The target is a DUF7793 domain-containing protein from Myxococcales.

Target sequence: MSRIRTTDYATLEYSSDGIMEYRYAPGSVVDIEFARTIVRDAAELLGDDAPVPSLVEPGNVKEFTREARTFFAESSENQAVASRVALMVESPATRFIGNVFLRVSKPRIPTRMFQDRDAARAWLLGR

Starting binder, a 64-residue minibinder: MISEEELKRIAKKFSKVTDALEGLLEEIEESEEISEETKERAREAAQNVYDFFIDFVIKVEAEQ

Predicted starting complex, target first:
Amino acid sequence: MSRIRTTDYATLEYSSDGIMEYRYAPGSVVDIEFARTIVRDAAELLGDDAPVPSLVEPGNVKEFTREARTFFAESSENQAVASRVALMVESPATRFIGNVFLRVSKPRIPTRMFQDRDAARAWLLGR
Amino acid sequence: MISEEELKRIAKKFSKVTDALEGLLEEIEESEEISEETKERAREAAQNVYDFFIDFVIKVEAEQ
């Protein structure tokens, strides 16, 4: 049983294996409005199943603001939807951005970067 | 056009600066002699540096 929500800014998919996937639209401006919206939409999609392991595919973002970084790292809203976060970092820029997020923003949710989708899913599932 | 290898080298140098700044901020935050106002200015300055690093790597990668 899976649930999917497709919007202009992202595709959110809660798969039957219990992973919530976020695929951002290409060239996303990840600001505070984006961050609040995607977390709210995730909460609505998950309902009582939250929190769940989460796979985030940001792709090539155009911007990742300080306020969004803080919101993802510290908010109770994000903690309510995600039990673990795997960040797919497939380019040098995305990898560096992930490093800053982990080192500087210090997310309260267990978070790791991956280049290999299968490895990310295995980690999310405790395997 | 900038190569993936060159961008990786630049990003690595940015990471070293990030580590050094976070280490310095930890020392500043632990001081009982530095005012909260001055600590806040140090935090803000570091955040401006991280904002620049992030914007730089995004823009340079997109300019391929």

Every structure and outcome here is computed from models, not measured, so read each effect on binding as a prediction.

### Positions 11 and 22

Sort this variant into one of three bins, stronger binder, weaker binder or no change: isoleucine in place of Ala11 and leucine in place of Glu22, both on the binder's first helix.

Predicted stronger binder. Ala11 packs only on the target's Phe96, while Ile11 also reaches the target's Pro92 and Ala93. Glu22 gives up its contact with the target's Val104 and its salt bridge to Lys106; Leu22 packs on Arg103 instead. A larger apolar side chain probably suits the apolar patch facing position 11, though the two swaps come together and can't be credited separately. Both are carried forward.

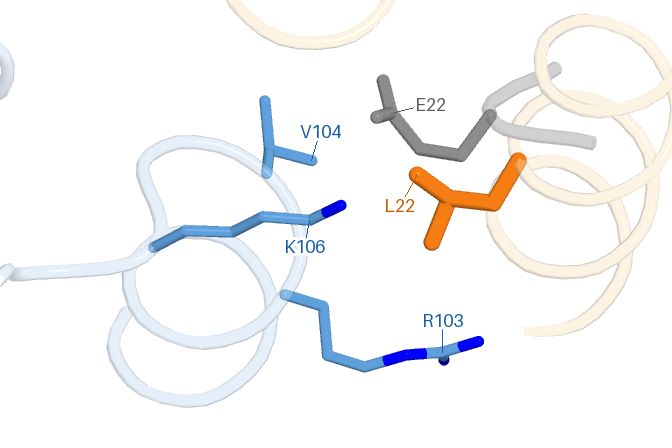
Leucine in place of the binder's Glu22, near the target's Arg103, Val104 and Lys106, with the old side chain gray, the new one orange and the target blue. Dashes in these pictures mark polar contacts in a single prediction; a bond that most other predictions lack is treated as absent in the text.

### Positions 47 and 48

Rate asparagine in place of Gln47 with phenylalanine in place of Asn48, both on helix 2: helps, hurts, or neutral?

Neutral, by prediction. Asn47 still packs on the target's Arg66, as Gln47 does. Asn48 hydrogen-bonds to that same arginine, and Phe48 hardly meets it. The binder's acidic Glu44 and Asp51 still pair with Arg66, which may be why the lost hydrogen bond costs so little. Neither swap is kept.

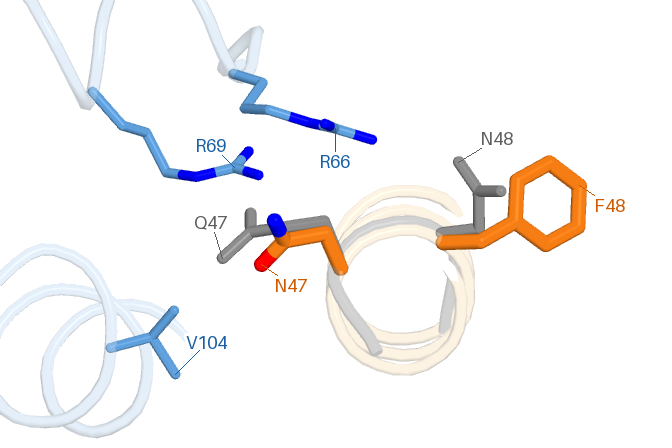
Asparagine in place of Gln47 and phenylalanine in place of Asn48, beside the target's Arg66, Arg69 and Val104.

### Positions 15, 53, 57 and 58

Does a four-swap variant compromise recognition of the target? It has aspartate in place of Ser15 on helix 1, and asparagine in place of Phe53, alanine in place of Val57 and proline in place of Ile58 on helix 2.

Yes, recognition is predicted to be badly compromised. In the best design so far, Phe53 and Val57 pack on the target's Phe96, Val57 also on Ala93, and Ile58 on Val61, Lys62, Glu63 and Ile97. The variant can't be placed on the target with any confidence, so it has no new contacts to compare. Proline tends to disrupt a helix, a likely contributor, but four swaps share the blame. The best design stays as it was.

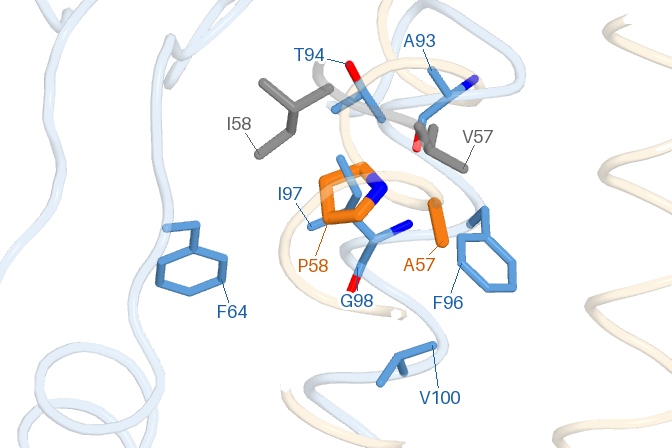
Proline in place of Ile58 and alanine in place of Val57, laid onto the earlier design's pose near the target's Phe96 and Ile97.

### Positions 18 and 51

What is the net effect on binding when the best design so far takes valine in place of Thr18 (helix 1) and glutamate in place of Asp51 (helix 2)?

No net effect is predicted. Glu51 keeps everything Asp51 has: packing on the target's Arg66 and salt bridges to Arg66 and Arg69. Val18, like Thr18, makes only slight contact. The likely reason is that the negative charge at 51 is preserved. The swaps are not carried forward.

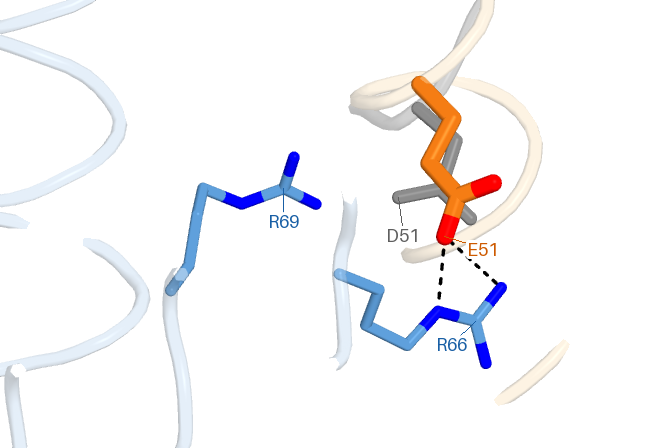
Glutamate in place of the binder's Asp51, facing the target's Arg66 and Arg69.

### Positions 14, 22, 53 and 61

Do these four swaps leave binding unchanged: tyrosine in place of Phe14, threonine in place of Leu22, leucine in place of Phe53 and proline in place of Glu61?

No, binding is predicted to go down, and by a lot. Tyr14 and Leu53 still pack on the target's Phe96. Thr22 only grazes Arg103, which Leu22 packs on, and Pro61 loses Glu61's hydrogen bond to Ser91 and its packing on Ala93. The binder's Glu26 even gains a salt bridge to Lys106. These contacts don't fully explain so large a drop; proline straining helix 2 is one possibility. The best design is unchanged.

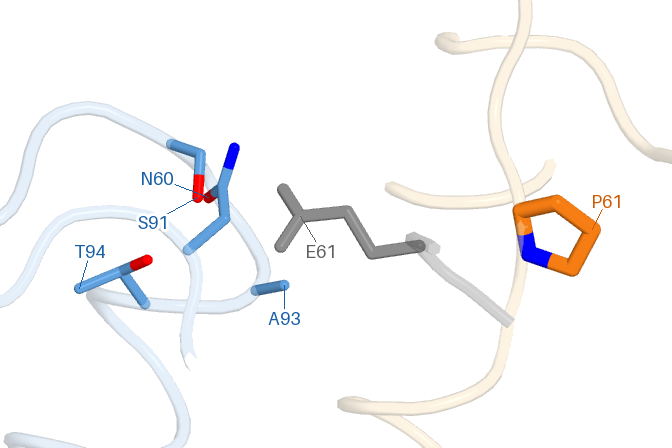
Proline in place of the binder's Glu61, near the target's Asn60, Ser91, Ala93 and Thr94.

### Positions 15 and 53

Stronger binder, weaker binder, or no change: which bin suits leucine in place of Ser15 with lysine in place of Phe53?

Weaker binder, by a large predicted margin. Ser15 makes only light contact with the target's Phe96, whereas Phe53 packs on it. With both swaps, the model finds no trustworthy placement. A charged lysine is probably a poor substitute for an aromatic ring against Phe96, though Leu15 can't be cleared. Neither swap is kept.

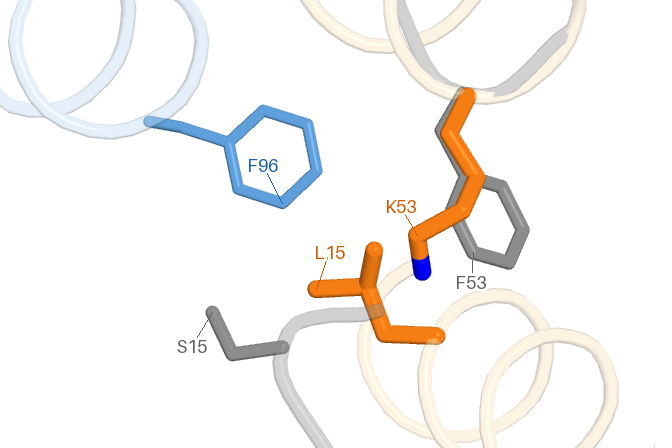
Lysine in place of Phe53 and leucine in place of Ser15, near the target's Phe96.

### Positions 14, 22, 44 and 54

Does it help, hurt, or do nothing to put valine in place of Phe14, serine in place of Leu22, glutamine in place of Glu44 and asparagine in place of Ile54?

It hurts, according to the prediction. Val14 and Ser22 keep their partners, the target's Phe96 and Arg103. Gln44 trades a salt bridge with Arg66 for a hydrogen bond. Ile54 packs on Arg69, Ile97 and Val100, but Asn54 holds only Ile97. A polar side chain there probably fits this largely apolar surface less well, though the four swaps aren't separated. None is carried forward.

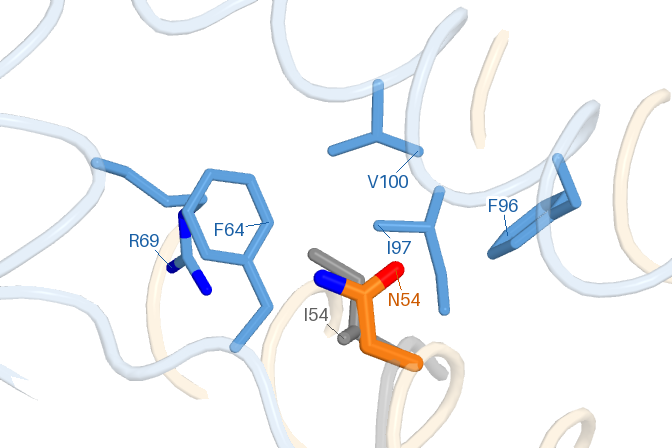
Asparagine in place of the binder's Ile54, near the target's Arg69, Ile97 and Val100.

### Positions 51 and 54

Is recognition of the target compromised by asparagine in place of Asp51 and alanine in place of Ile54?

Yes, severely, in the prediction. Asp51's salt bridges to the target's Arg66 and Arg69 give way to a single hydrogen bond from Asn51 to Arg69. Ala54 only skims Phe96 and Ile97, and the binder's Glu44 also loses its salt bridge to Arg66. Asparagine carries no charge to pair with the arginines, a plausible part of the loss alongside the shortened side chain at 54. The best design stands.

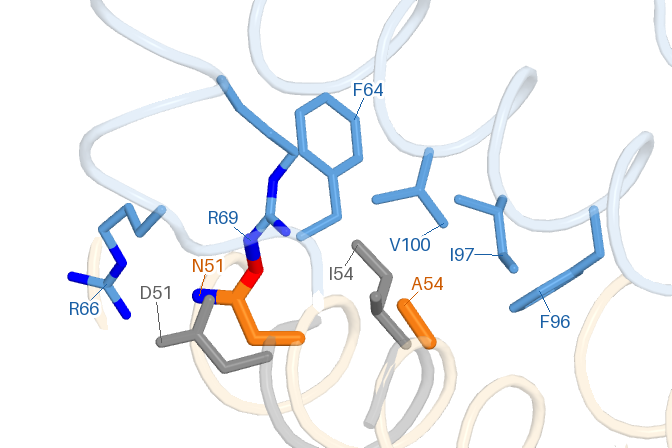
Alanine in place of Ile54 and asparagine in place of Asp51, near the target's Arg66, Arg69, Ile97 and Val100.

### Positions 14 and 44

What does binding gain or lose, on balance, with leucine in place of Phe14 and phenylalanine in place of Glu44?

Nothing either way, by prediction. Leu14 still packs on the target's Phe96. Phe44 has no steady contact, so Glu44's salt bridge to Arg66 is gone. Asp51 still pairs with Arg66, which may cushion that loss. The swaps are not adopted.

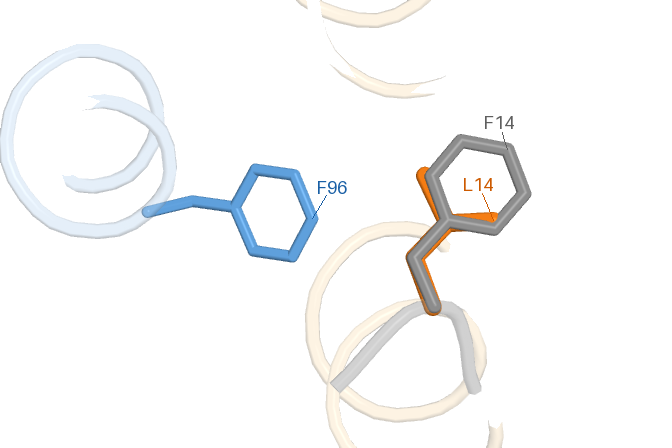
Leucine in place of the binder's Phe14, near the target's Phe96.

### Positions 50 and 58

Does binding stay the same with glutamate in place of both Tyr50 and Ile58 on helix 2?

No, it is predicted to fall sharply, and the binder settles in a different pose. Tyr50 packs on the target's Val100 and Val104; Glu50 instead packs on Phe96 and hydrogen-bonds to Asn99. Ile58 leaves its patch around Val61 and Ile97, and Glu58 packs on Val104 and forms a salt bridge with Lys106. Two negative charges probably can't replace apolar contact in the original pose. Neither swap is kept.

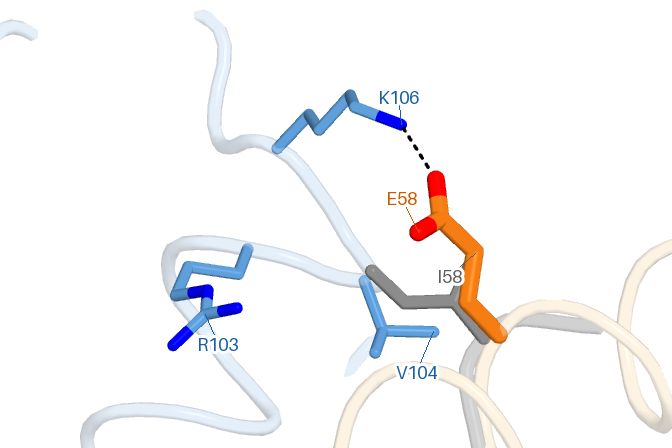
Glutamate in place of Ile58, with the old binder laid onto the new pose, near the target's Arg103, Val104 and Lys106.

### Positions 8, 18, 47 and 61

Into which bin, stronger, weaker or no change, does this variant go: glutamate in place of Lys8, leucine in place of Thr18, tryptophan in place of Gln47 and asparagine in place of Glu61?

No change, the prediction says. Glu8 still packs on the target's Pro92, and Leu18 makes only glancing contacts. Trp47 keeps Arg66 and adds Val104. Asn61 still packs on Ala93 but hydrogen-bonds to Asn60 rather than Ser91. Small gains and losses may simply offset each other. The best design so far remains in place.

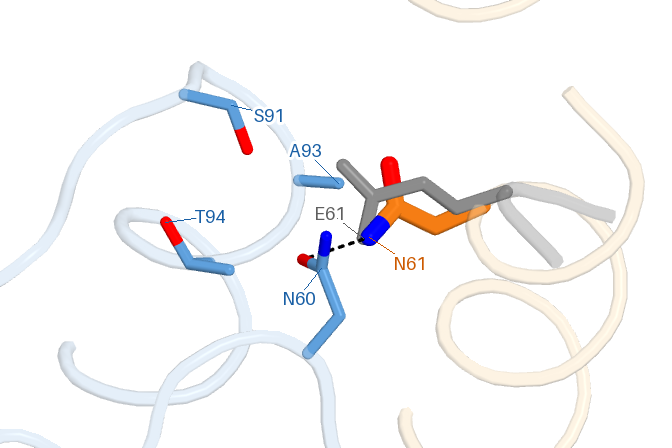
Asparagine in place of the binder's Glu61, near the target's Asn60, Ser91, Ala93 and Thr94.

### Positions 50 and 51

Rate arginine in place of Tyr50 with glutamate in place of Asp51: helpful, harmful, or neutral?

Harmful, with a large predicted loss and no reliable placement on the target. Tyr50 normally packs on Val100 and Val104, and Asp51 pairs with Arg66 and Arg69. Glu51 appears earlier, beside Val18, at no predicted cost, so suspicion falls on Arg50, whose charge suits two valines poorly. Neither swap goes forward.

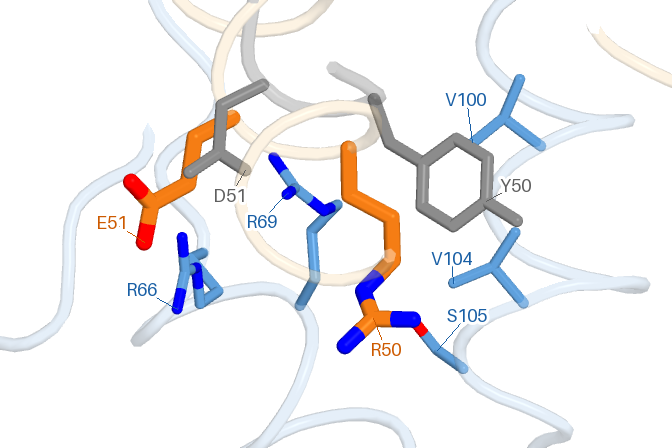
Glutamate in place of Asp51 and arginine in place of Tyr50, laid onto the earlier design's pose near the target's Arg66, Arg69, Val100 and Val104.

### Positions 33, 47, 60 and 61

Is recognition compromised by serine in place of Glu33 in the loop between the helices, with aspartate in place of Gln47, alanine in place of Val60 and alanine in place of Glu61 on helix 2?

No, recognition is predicted to improve. Yet the contacts don't show why. Positions 33 and 60 have no steady target contact before or after. Asp47 touches Arg66 more lightly than Gln47 does, and Ala61 loses the hydrogen bond to Ser91 and most of the packing on Ala93. Ile54 also loses Ile97. All four swaps are carried forward as a set.

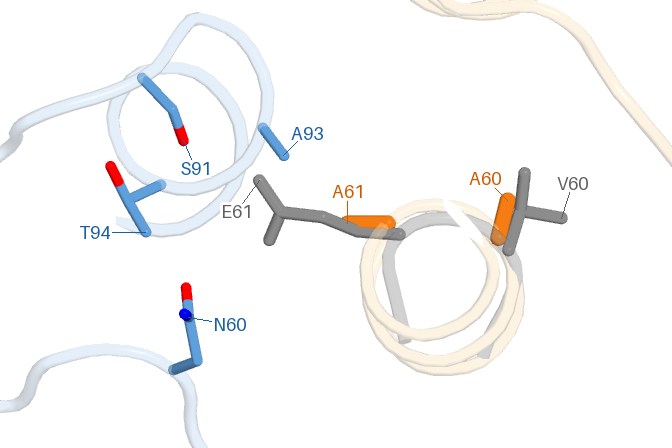
Alanine in place of both Glu61 and Val60, near the target's Asn60, Ser91, Ala93 and Thr94.

### Positions 50 and 53

What is the net effect of valine in place of Tyr50 and arginine in place of Phe53?

A large net loss in predicted binding. On contacts alone this is surprising: Val50 still packs on the target's Val100 and Val104, Arg53 still packs on Phe96, and the binder's Asp47 gains a salt bridge to Arg66. Perhaps the contact lists hide the cost of losing two aromatic rings. The swaps are dropped.

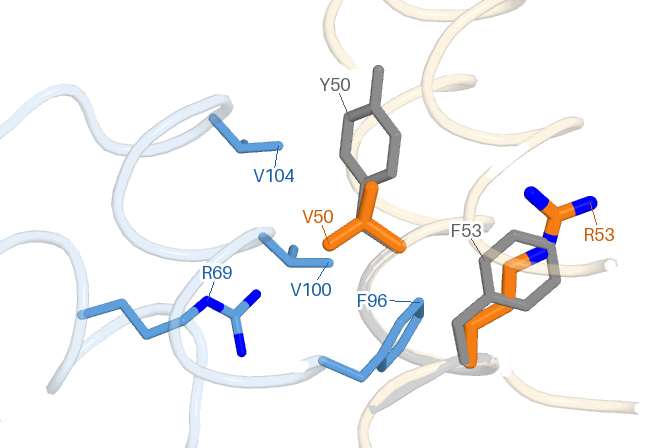
Valine in place of Tyr50 and arginine in place of Phe53, near the target's Arg69, Phe96, Val100 and Val104.

### Positions 11, 44, 51 and 58

Is binding unchanged with valine in place of Ile11, asparagine in place of Glu44, alanine in place of Asp51 and methionine in place of Ile58?

No, it is predicted to drop a long way. Met58 keeps all of Ile58's partners and adds the target's Phe64. Val11 keeps Phe96 but loses Pro92 and Ala93. Asn44 has no steady contact, and Ala51 barely meets Arg66 and Arg69. Removing both acidic partners of the arginines is the likeliest cause, though not an isolated one. The best design is kept.

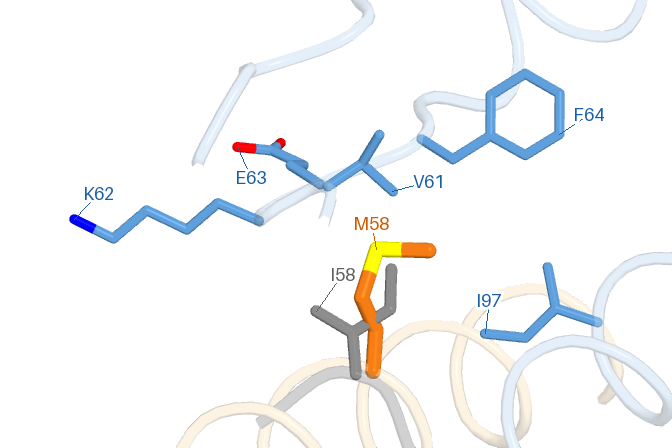
Methionine in place of the binder's Ile58, near the target's Val61, Lys62, Glu63, Phe64 and Ile97.

### Positions 11 and 61

Stronger, weaker, or no change: where does threonine in place of Ile11 with leucine in place of Ala61 belong?

With the weaker binders, by prediction. Thr11 holds the target's Phe96 but loses Pro92 and Ala93. Leu61 packs on Ala93, as the binder's Leu7 now does, without making up the difference. Threonine is more polar than isoleucine, which may suit this apolar patch less. Neither swap is kept.

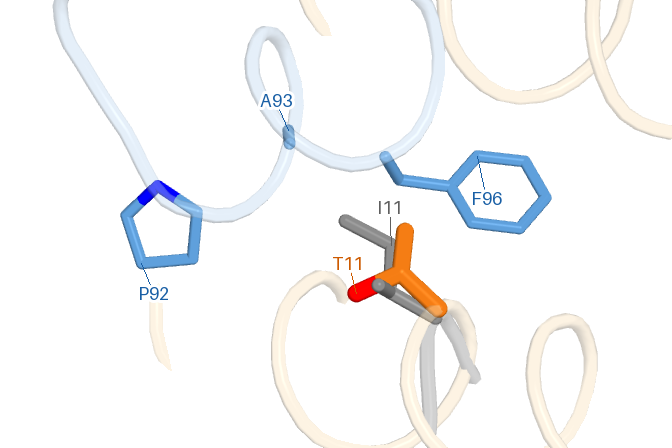
Threonine in place of the binder's Ile11, near the target's Pro92, Ala93 and Phe96.

### What this target wants from a binder

The best design overall carries isoleucine at 11, leucine at 22, serine at 33, aspartate at 47 and alanine at 60 and 61, and is predicted to bind better than the starting design.

Best design sequence: MISEEELKRIIKKFSKVTDALLGLLEEIEESESISEETKERAREAADNVYDFFIDFVIKAAAEQ

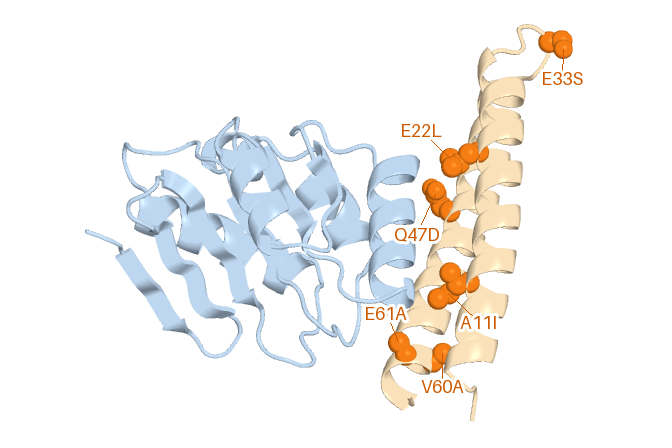
The whole final complex, with the target pale blue, the binder pale orange and the side chains that differ from the start shown as orange spheres.

The predictions favor an apolar face on the binder set against the target's Pro92, Ala93, Phe96, Ile97 and Val100, with acid at its edge for Arg66 and Arg69.

On helix 2, they favor keeping Tyr50, Phe53, Ile54, Val57 and Ile58. Every variant that changes one of these does worse, though always in company with other swaps. Charged side chains at 50, 53 and 58 look especially risky, as does proline at 58 or 61.

Position 51 appears to need an acid: glutamate can stand in for aspartate, while asparagine and alanine appear only in much weaker variants. Glu44 seems helpful but replaceable while Asp51 remains.

On helix 1, isoleucine is favored at 11, since valine and threonine both reach less of the target and sit in weaker variants. Position 14 wants an apolar side chain, and leucine is tolerated. Leucine at 22 arrives with a gain, and serine and threonine there appear only in losing sets. Positions 8, 18, 47 and 48 look forgiving, as does 61 if proline is avoided.